Substitutions in a nanobody modelled against a DUF6504 domain

The starting design was a 122-residue nanobody (VHH) set against a DUF6504 domain-containing protein from a Bacillota bacterium.

Target sequence, possibly one domain of the protein: MKLLEQKVQVVACFDGANVRPLEFSWRGRRWPVQKVVRTWQQFALLEEQVQVFLVETGSRLAQLSYFPQSGWWQLDKM

Starting nanobody: QVQLVESGGGLVQAGGSLRLSCAASGSYYRILSLGWYRQAPGKQRELVAVITFLGKVDYADSVEGRSTISSDNAKNTVYLQLSSLKPEDTAVYYCNATASGFFGGDEEYDYWGQGTQVTVSS

Predicted starting complex, target first:
Amino acid sequence: MKLLEQKVQVVACFDGANVRPLEFSWRGRRWPVQKVVRTWQQFALLEEQVQVFLVETGSRLAQLSYFPQSGWWQLDKM
Amino acid sequence: QVQLVESGGGLVQAGGSLRLSCAASGSYYRILSLGWYRQAPGKQRELVAVITFLGKVDYADSVEGRSTISSDNAKNTVYLQLSSLKPEDTAVYYCNATASGFFGGDEEYDYWGQGTQVTVSS
Repeated sequence: MKLLEQKVQVVACFDGANVRPLEFSWRGRRWPVQKVVRTWQQFALLEEQVQVFLVETGSRLAQLSYFPQSGWWQLDKM
Repeated sequence: QVQLVESGGGLVQAGGSLRLSCAASGSYYRILSLGWYRQAPGKQRELVAVITFLGKVDYADSVEGRSTISSDNAKNTVYLQLSSLKPEDTAVYYCNATASGFFGGDEEYDYWGQGTQVTVSS
């Protein structure tokens, strides 16, 4: 996967404190999340922990980060 | 705008320990790094320790092995634990933060606290 660290728009489902990405927009395309392969929390300085998702989208893997404090999503790598 | 307030300085005997605190407040998008610098009389300000947004830490050689930087994110506070203190650690200790601008600008801004005096007696 190539390191990108780009802010992206994500369609997500929020169920209480849980969040699941459903689709992200990148390079003018919509990328459906077909499977969440792995999710974990990552330390962030003076912020709520980042929720990280490794996802399958088509035949590719993508890593998305959700920042709960700001409400933003980042495409970390693809 | 980031406000940084240091505390925990004081007088301590050589061999003792102190924990310095830096409480961050204000409005900012993200703290990219937060660290401690110190300045002794007649000397240039020097880096002591820094922690980055994703938790990488780095220490100056002069304090490596006897200092620990850490954070309590719930309290919006970064700590510097100093142990095995020596008279040459006597200095004003400053907290510094680099923050990114509100709403995703590429600009980075440095903020400084007012400093806290650490005095180590022999």

Residues are numbered sequentially along each chain, without an antibody numbering scheme. The nanobody's CDR2 lay along a target strand, where F53 made a backbone hydrogen bond with L45 and rested against A44, E47 and F67, while I51 covered target F43 and L45. In CDR1, R30 formed a salt bridge with target E47 and leaned on F67, and I31 met L45. Y29 of CDR1 and F103 of CDR3 both touched target W72. Framework N73 hydrogen-bonded to the target backbone at A44, L46 and E47.

All structures and effects described here came from computed models assessed at the interface, and none was measured. Every substitution was in the nanobody, and each variant was made from and compared with the working design, the best one up to that point.

Variant 1. Y28G/Y29F/K56S/G101R changed all three CDRs. Y28 had grazed target L46 and Y29 had rested on W72, while K56 and G101 had no lasting contact. In silico, the set lowered affinity sharply, and no reliable pose emerged. Replacing a tyrosine with glycine may have loosened CDR1, though the four effects could not be separated.

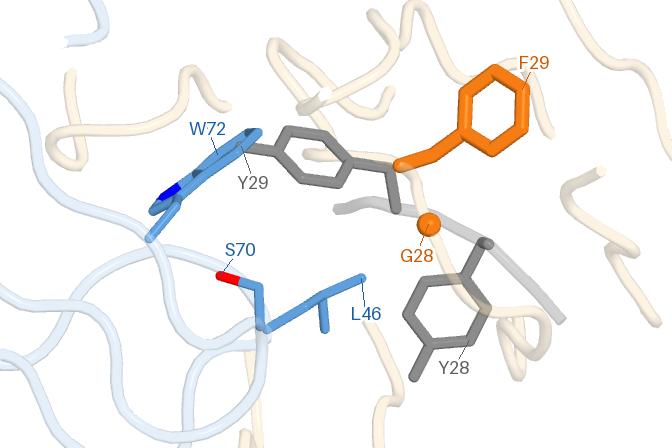
Y29F and Y28G are shown near target L46, S70 and W72, with old side chains gray, new ones orange and target residues blue. Here and below, any dashes link polar atoms that lie close in one sampled model; the discussion ignores those that don't recur across predictions.

Variant 2. Y29S/I51L/L54I/G55A altered the residue on target W72 and three CDR2 positions. I51 had covered target F43 and L45, L54 had brushed Q42 and F43, and G55 had brushed F43. Binding was likely to be much poorer, and the model could not place the nanobody with confidence. Serine could not replace an aromatic ring, and even conservative changes may have distorted CDR2.

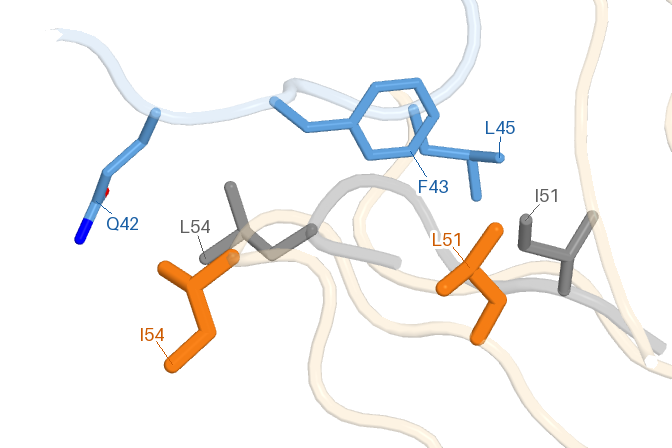
I51L and L54I are shown with target Q42, F43 and L45.

Variant 3. R30I/L34I/F103R/D110S replaced the arginine paired with target E47 and the phenylalanine on W72. L34 had lightly touched target L45 and L46, and D110 had no regular partner. Binding would probably have been compromised, and the pose was uncertain. Changing two contact residues together, with no evident replacement for their interactions, was a plausible cause.

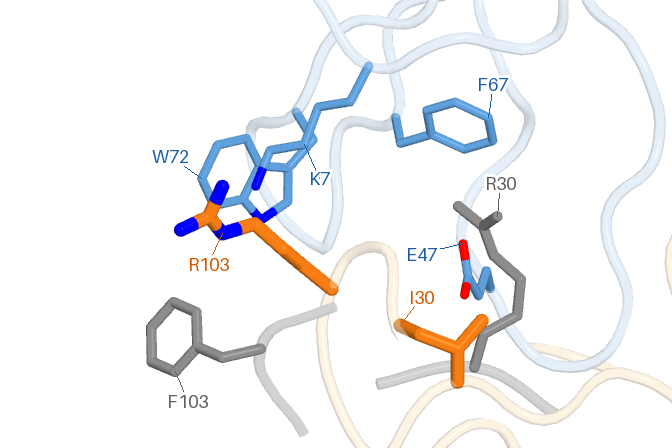
F103R and R30I, overlaid on the earlier pose, are shown with target K7, E47, F67 and W72.

Variant 4. Y28S/T52A/F53N/G55A included F53, which had lain among target A44, E47 and F67. Y28 had only skimmed target L46, T52 skimmed F43 and L45, and G55 skimmed F43. Computed affinity fell steeply, with no dependable pose. A small polar asparagine probably suited the surface of F67 poorly, although it was not tested alone.

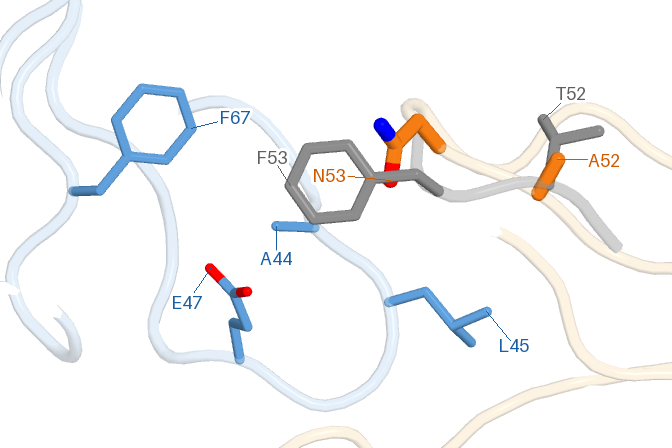
F53N and T52A, overlaid on the earlier pose, are shown with target A44, L45, E47 and F67.

Variant 5. T52R/F102R introduced two arginines. T52 had made glancing contact with target F43 and L45, and F102 had made no steady contact. Binding was likely to be better, and this became the working design. R52 remained marginal and R102 found no stable partner, so direct contacts did not explain the gain. Added positive charge may have complemented the acidic residues around the site.

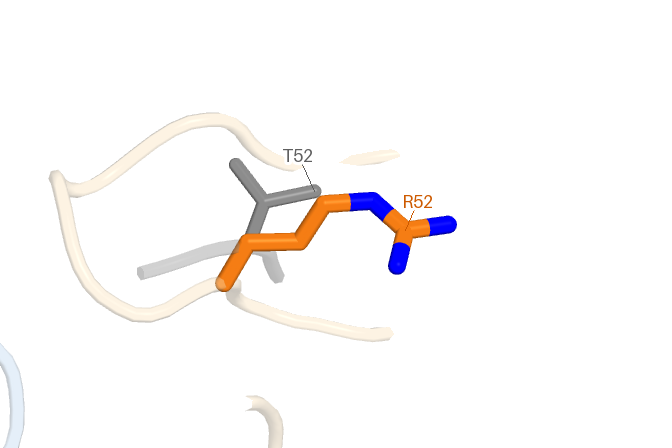
T52R is shown, with no target residue close enough to be drawn.

Variant 6. Y28G/F53I changed a tyrosine that now had no steady contact, together with the phenylalanine beside target A44, L45, E47 and F67. Binding would probably have been severely compromised, and no trustworthy pose was found. Each variant that shrank Y28 had lost its pose, which suggested a role in shaping CDR1, but other substitutions always came with it.

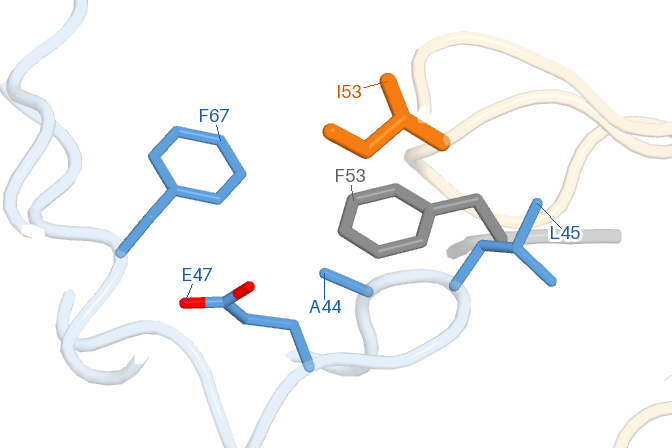
F53I is shown with target A44, L45, E47 and F67.

Variant 7. R30L/R52S/F53I/F103G replaced the side chains facing target E47, F67 and W72, along with the lightly engaged R52. In silico, affinity declined. L30 lay against target E47, F67 and W72, and I53 kept the L45 backbone bond and the F67 contact. S52 hydrogen-bonded to target E5, and the G105 backbone to K7. These gains apparently did not offset the loss of the E47 salt bridge, the contact at position 103 and I51's hold on target F43.

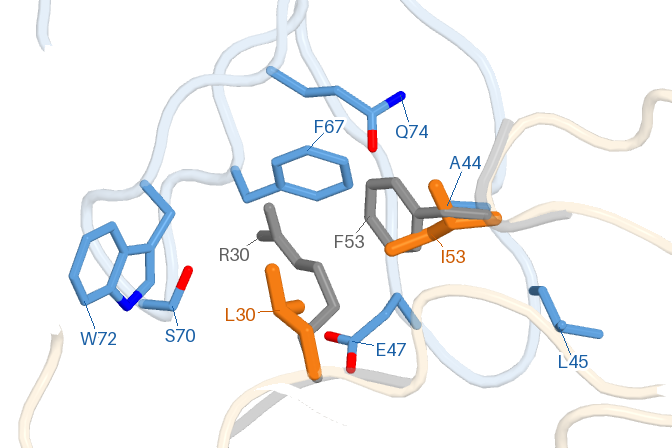
F53I and R30L, with the old binder overlaid on the new pose, are shown with target A44, L45, E47, F67, S70, W72 and Q74.

Variant 8. I31F/I51W enlarged two hydrophobic residues, I31 against target L46 and I51 against F43 and L45. Binding was likely to be far poorer, and the model settled on no convincing pose. One or both rings may have been too bulky where the nanobody closely approached the target strand.

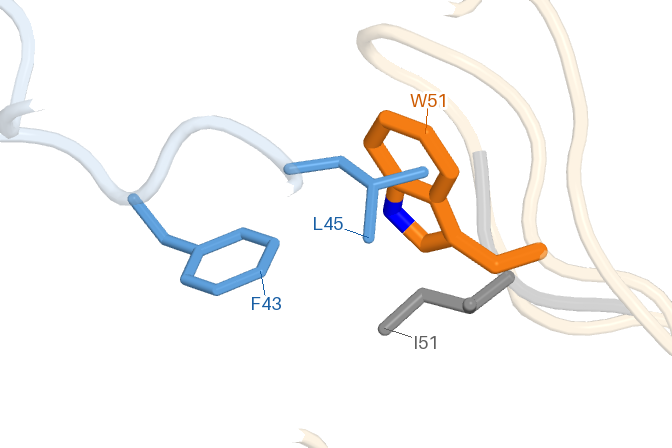
I51W, overlaid on the earlier pose, is shown with target F43 and L45.

Variant 9. F53I/K56S/F103R/G105D changed the rings resting on target F67 and W72, plus two residues without steady contacts. Binding would probably have been badly compromised, and the placement was again unreliable. Removing both aromatic contacts may have left too little anchorage in this background.

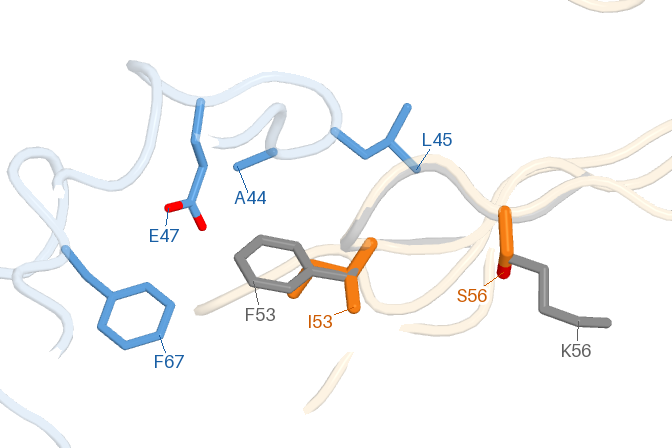
F53I and K56S, overlaid on the earlier pose, are shown with target A44, L45, E47 and F67.

Variant 10. R30L/F53I/S100A/G101R again replaced the E47 salt bridge and the ring beside target F67, this time with two CDR3 residues that had no steady partners. Computed affinity rose, and all four were carried forward. L30 met target E47, S70 and W72, while I53 kept the L45 bond and the F67 contact. A100 and L32 joined L30 around W72, L54 reached F67, and R52 formed a salt bridge with target E5. R101 stayed unengaged, I51 left F43, and F103 moved off W72. Variant 7 had shared R30L/F53I, so the pair depended on context. Here, small hydrophobic side chains appeared to share the work of covering the target's aromatic rings.

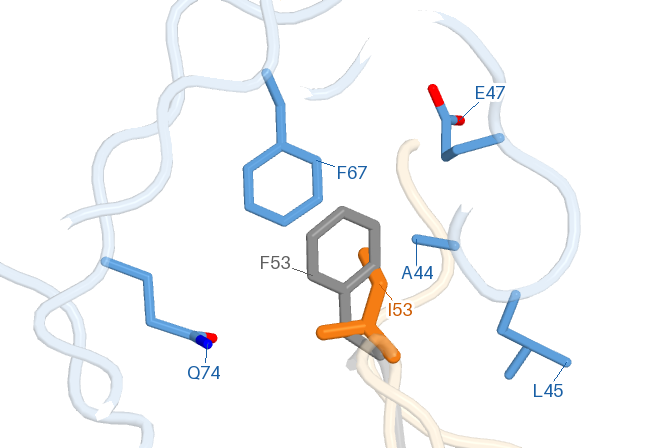
F53I, with the old binder overlaid on the new pose, is shown with target A44, L45, E47, F67 and Q74.

Variant 11. L54R/F103Y changed L54, which lay on target F67 and D76, and F103, which now lay along Q69, S70 and G71 with a backbone bond to S70. Binding was likely to be much poorer. The pose shifted, with R54 against target F43 and Y103 among L3, E5 and D76, hydrogen-bonding to E5, Q74 and the K77 backbone. L30 lost target S70 and W72, and I31 lost L46. The new polar bonds probably could not repay the disrupted hydrophobic packing.

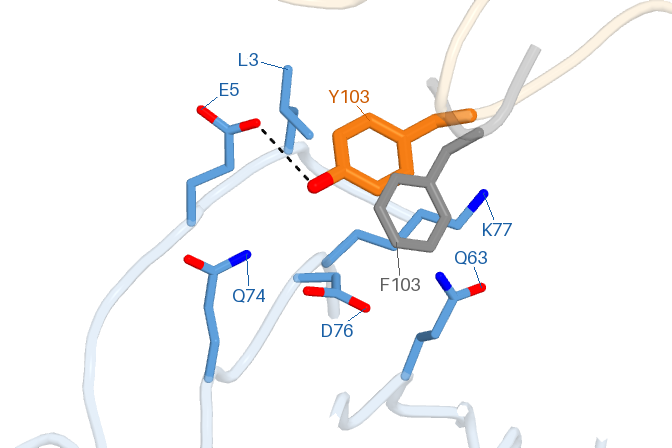
F103Y, with the old binder overlaid on the new pose, is shown with target L3, E5, Q63, Q74, D76 and K77.

Variant 12. L54T/F103L/D106L/E108T changed the same two positions and two acidic residues. D106 had formed a salt bridge with target K7 and a hydrogen bond with Q9, and E108 had grazed W72. Binding would probably have been greatly compromised, and no credible pose remained. Leucine could make neither polar interaction of D106, and threonine offered F67 less hydrophobic surface, so either may have contributed.

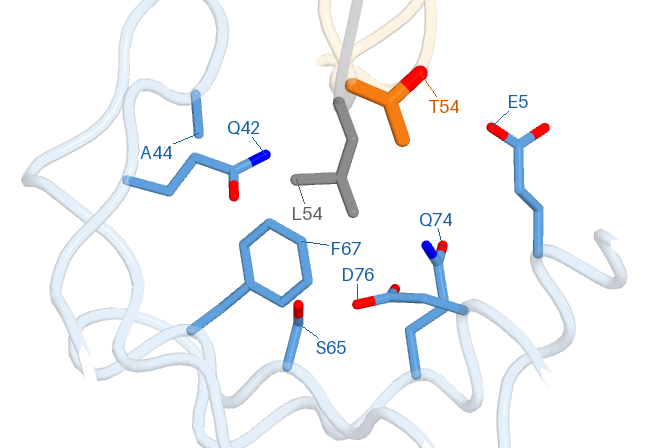
L54T is shown with target E5, Q42, A44, S65, F67, Q74 and D76.

Variant 13. K56S/F103H replaced a lysine touching target L3 and the phenylalanine along the Q69–G71 turn. In silico, affinity rose substantially, giving a new working design. S56 hydrogen-bonded to target E5. H103 kept the backbone bond with S70 and added hydrogen bonds to the Q69 and S70 backbone. L34 gained target L46, E108 gained W72, and N73 gained L45 while losing its bond to A44. Histidine seemed to suit the turn by combining a flat ring with polar nitrogens, though the credit was shared. K56S had also been in variants 1 and 9, so it was no guarantee of improvement.

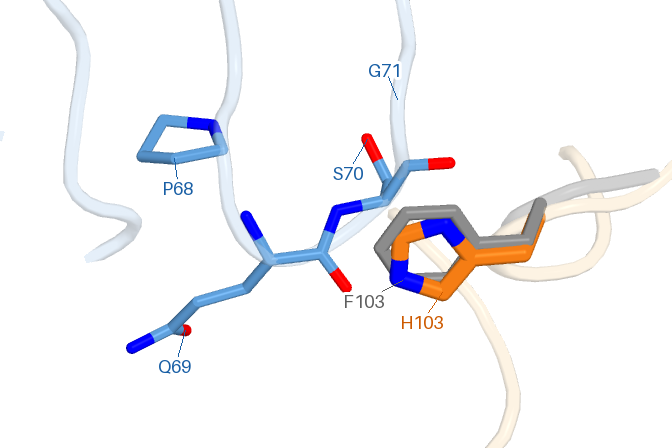
F103H is shown with target P68, Q69, S70 and G71.

Variant 14. S33V/L34Y/S56T/H103N changed both newly introduced residues, which had bonded to target E5 and the turn. S33 had brushed target L45, and L34 had rested on L46. Binding was likely to be far poorer. V33 made no steady contact, Y34 covered L45 and L46, T56 kept the E5 bond, and I53 reached A44. N103 retained only the backbone bond with S70, while R102 lost target Q69, L54 lost D76 and N73 lost E47. A weaker grip on the turn was a plausible cause.

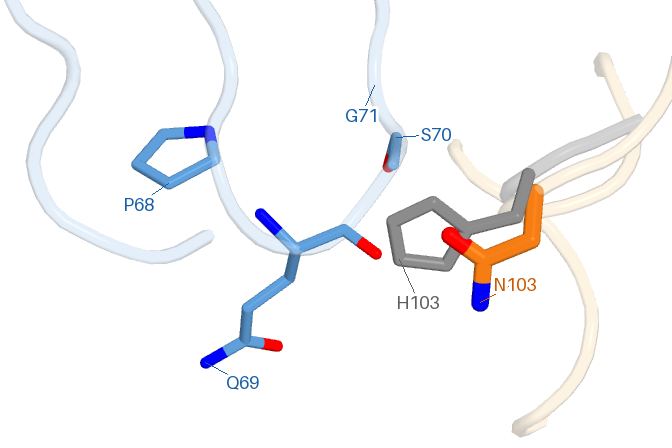
H103N is shown with target P68, Q69, S70 and G71.

Variant 15. R52S/D58K/H103G/G105D removed the histidine side chain from the turn. R52 had by now only skimmed target E5 and L45, G105 had skimmed W72, and D58 had been unengaged. Binding would probably have been compromised. S52 bonded to E5 and L34 gained L45, while K58 and D105 added no firm contact. G103 kept only the backbone bond, R102 again lost Q69, and I51 lost L45. As in variant 14, this suggested that the histidine helped hold CDR3 against the turn.

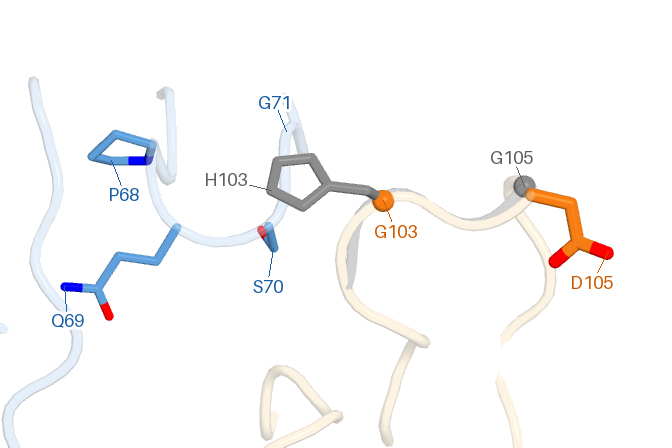
H103G and G105D are shown with target P68, Q69, S70 and G71.

Variant 16. I53S/E108K changed the residues resting on target F67 and W72, respectively. Computed affinity dropped sharply. S53 kept the L45 backbone bond but lost F67, and K108 had no stable partner. L30 traded target E48 and S70 for E47, I31 lost L46, and N73 gained bonds to the A44 and E47 backbone. Backbone hydrogen bonds apparently could not make up for the lost side-chain packing.

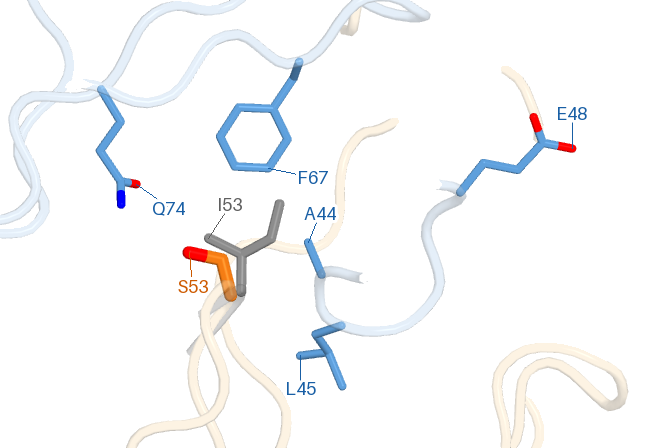
I53S is shown with target A44, L45, E48, F67 and Q74.

Variant 13 was the best overall, with a confidently modelled interface and much stronger predicted binding than the start. It carried R30L/T52R/F53I/K56S/S100A/G101R/F102R/F103H.

Final nanobody: QVQLVESGGGLVQAGGSLRLSCAASGSYYLILSLGWYRQAPGKQRELVAVIRILGSVDYADSVEGRSTISSDNAKNTVYLQLSSLKPEDTAVYYCNATAARRHGGDEEYDYWGQGTQVTVSS

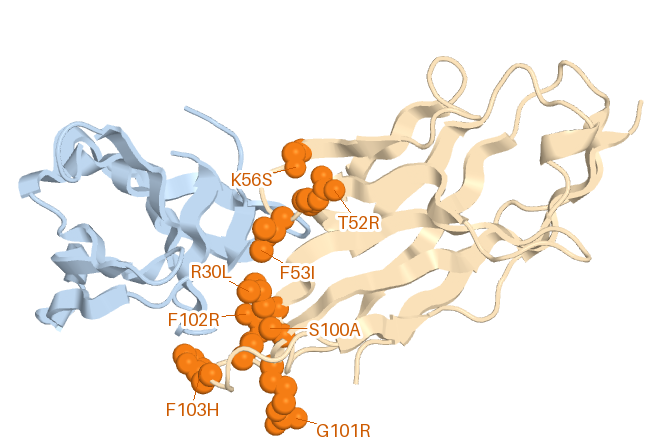
The final complex is shown with the target pale blue, the nanobody pale orange and side chains differing from the start as orange spheres.

The predictions favored a hydrophobic center. Nanobody position 53 paired its backbone with target L45 and put isoleucine or phenylalanine against F67, joined there by L30 and L54. L30, L32, A100 and E108 surrounded target W72, while I31, L34, I51 and N73 held L45 and L46. At the rim, the models favored matched polar groups: histidine at 103 for the Q69–S70 backbone, arginine at 102 for E48 and Q69, serine at 56 for E5, and aspartate at 106 for K7 and Q9.

The predictions disfavored polar residues at 53 or 54, large aromatics at 31 and 51, a smaller residue at 28, and the loss of H103 or the acidic residues at 106 and 108. Each of these was seen only alongside other substitutions, so they were best read as preferences that depended on the surrounding loops.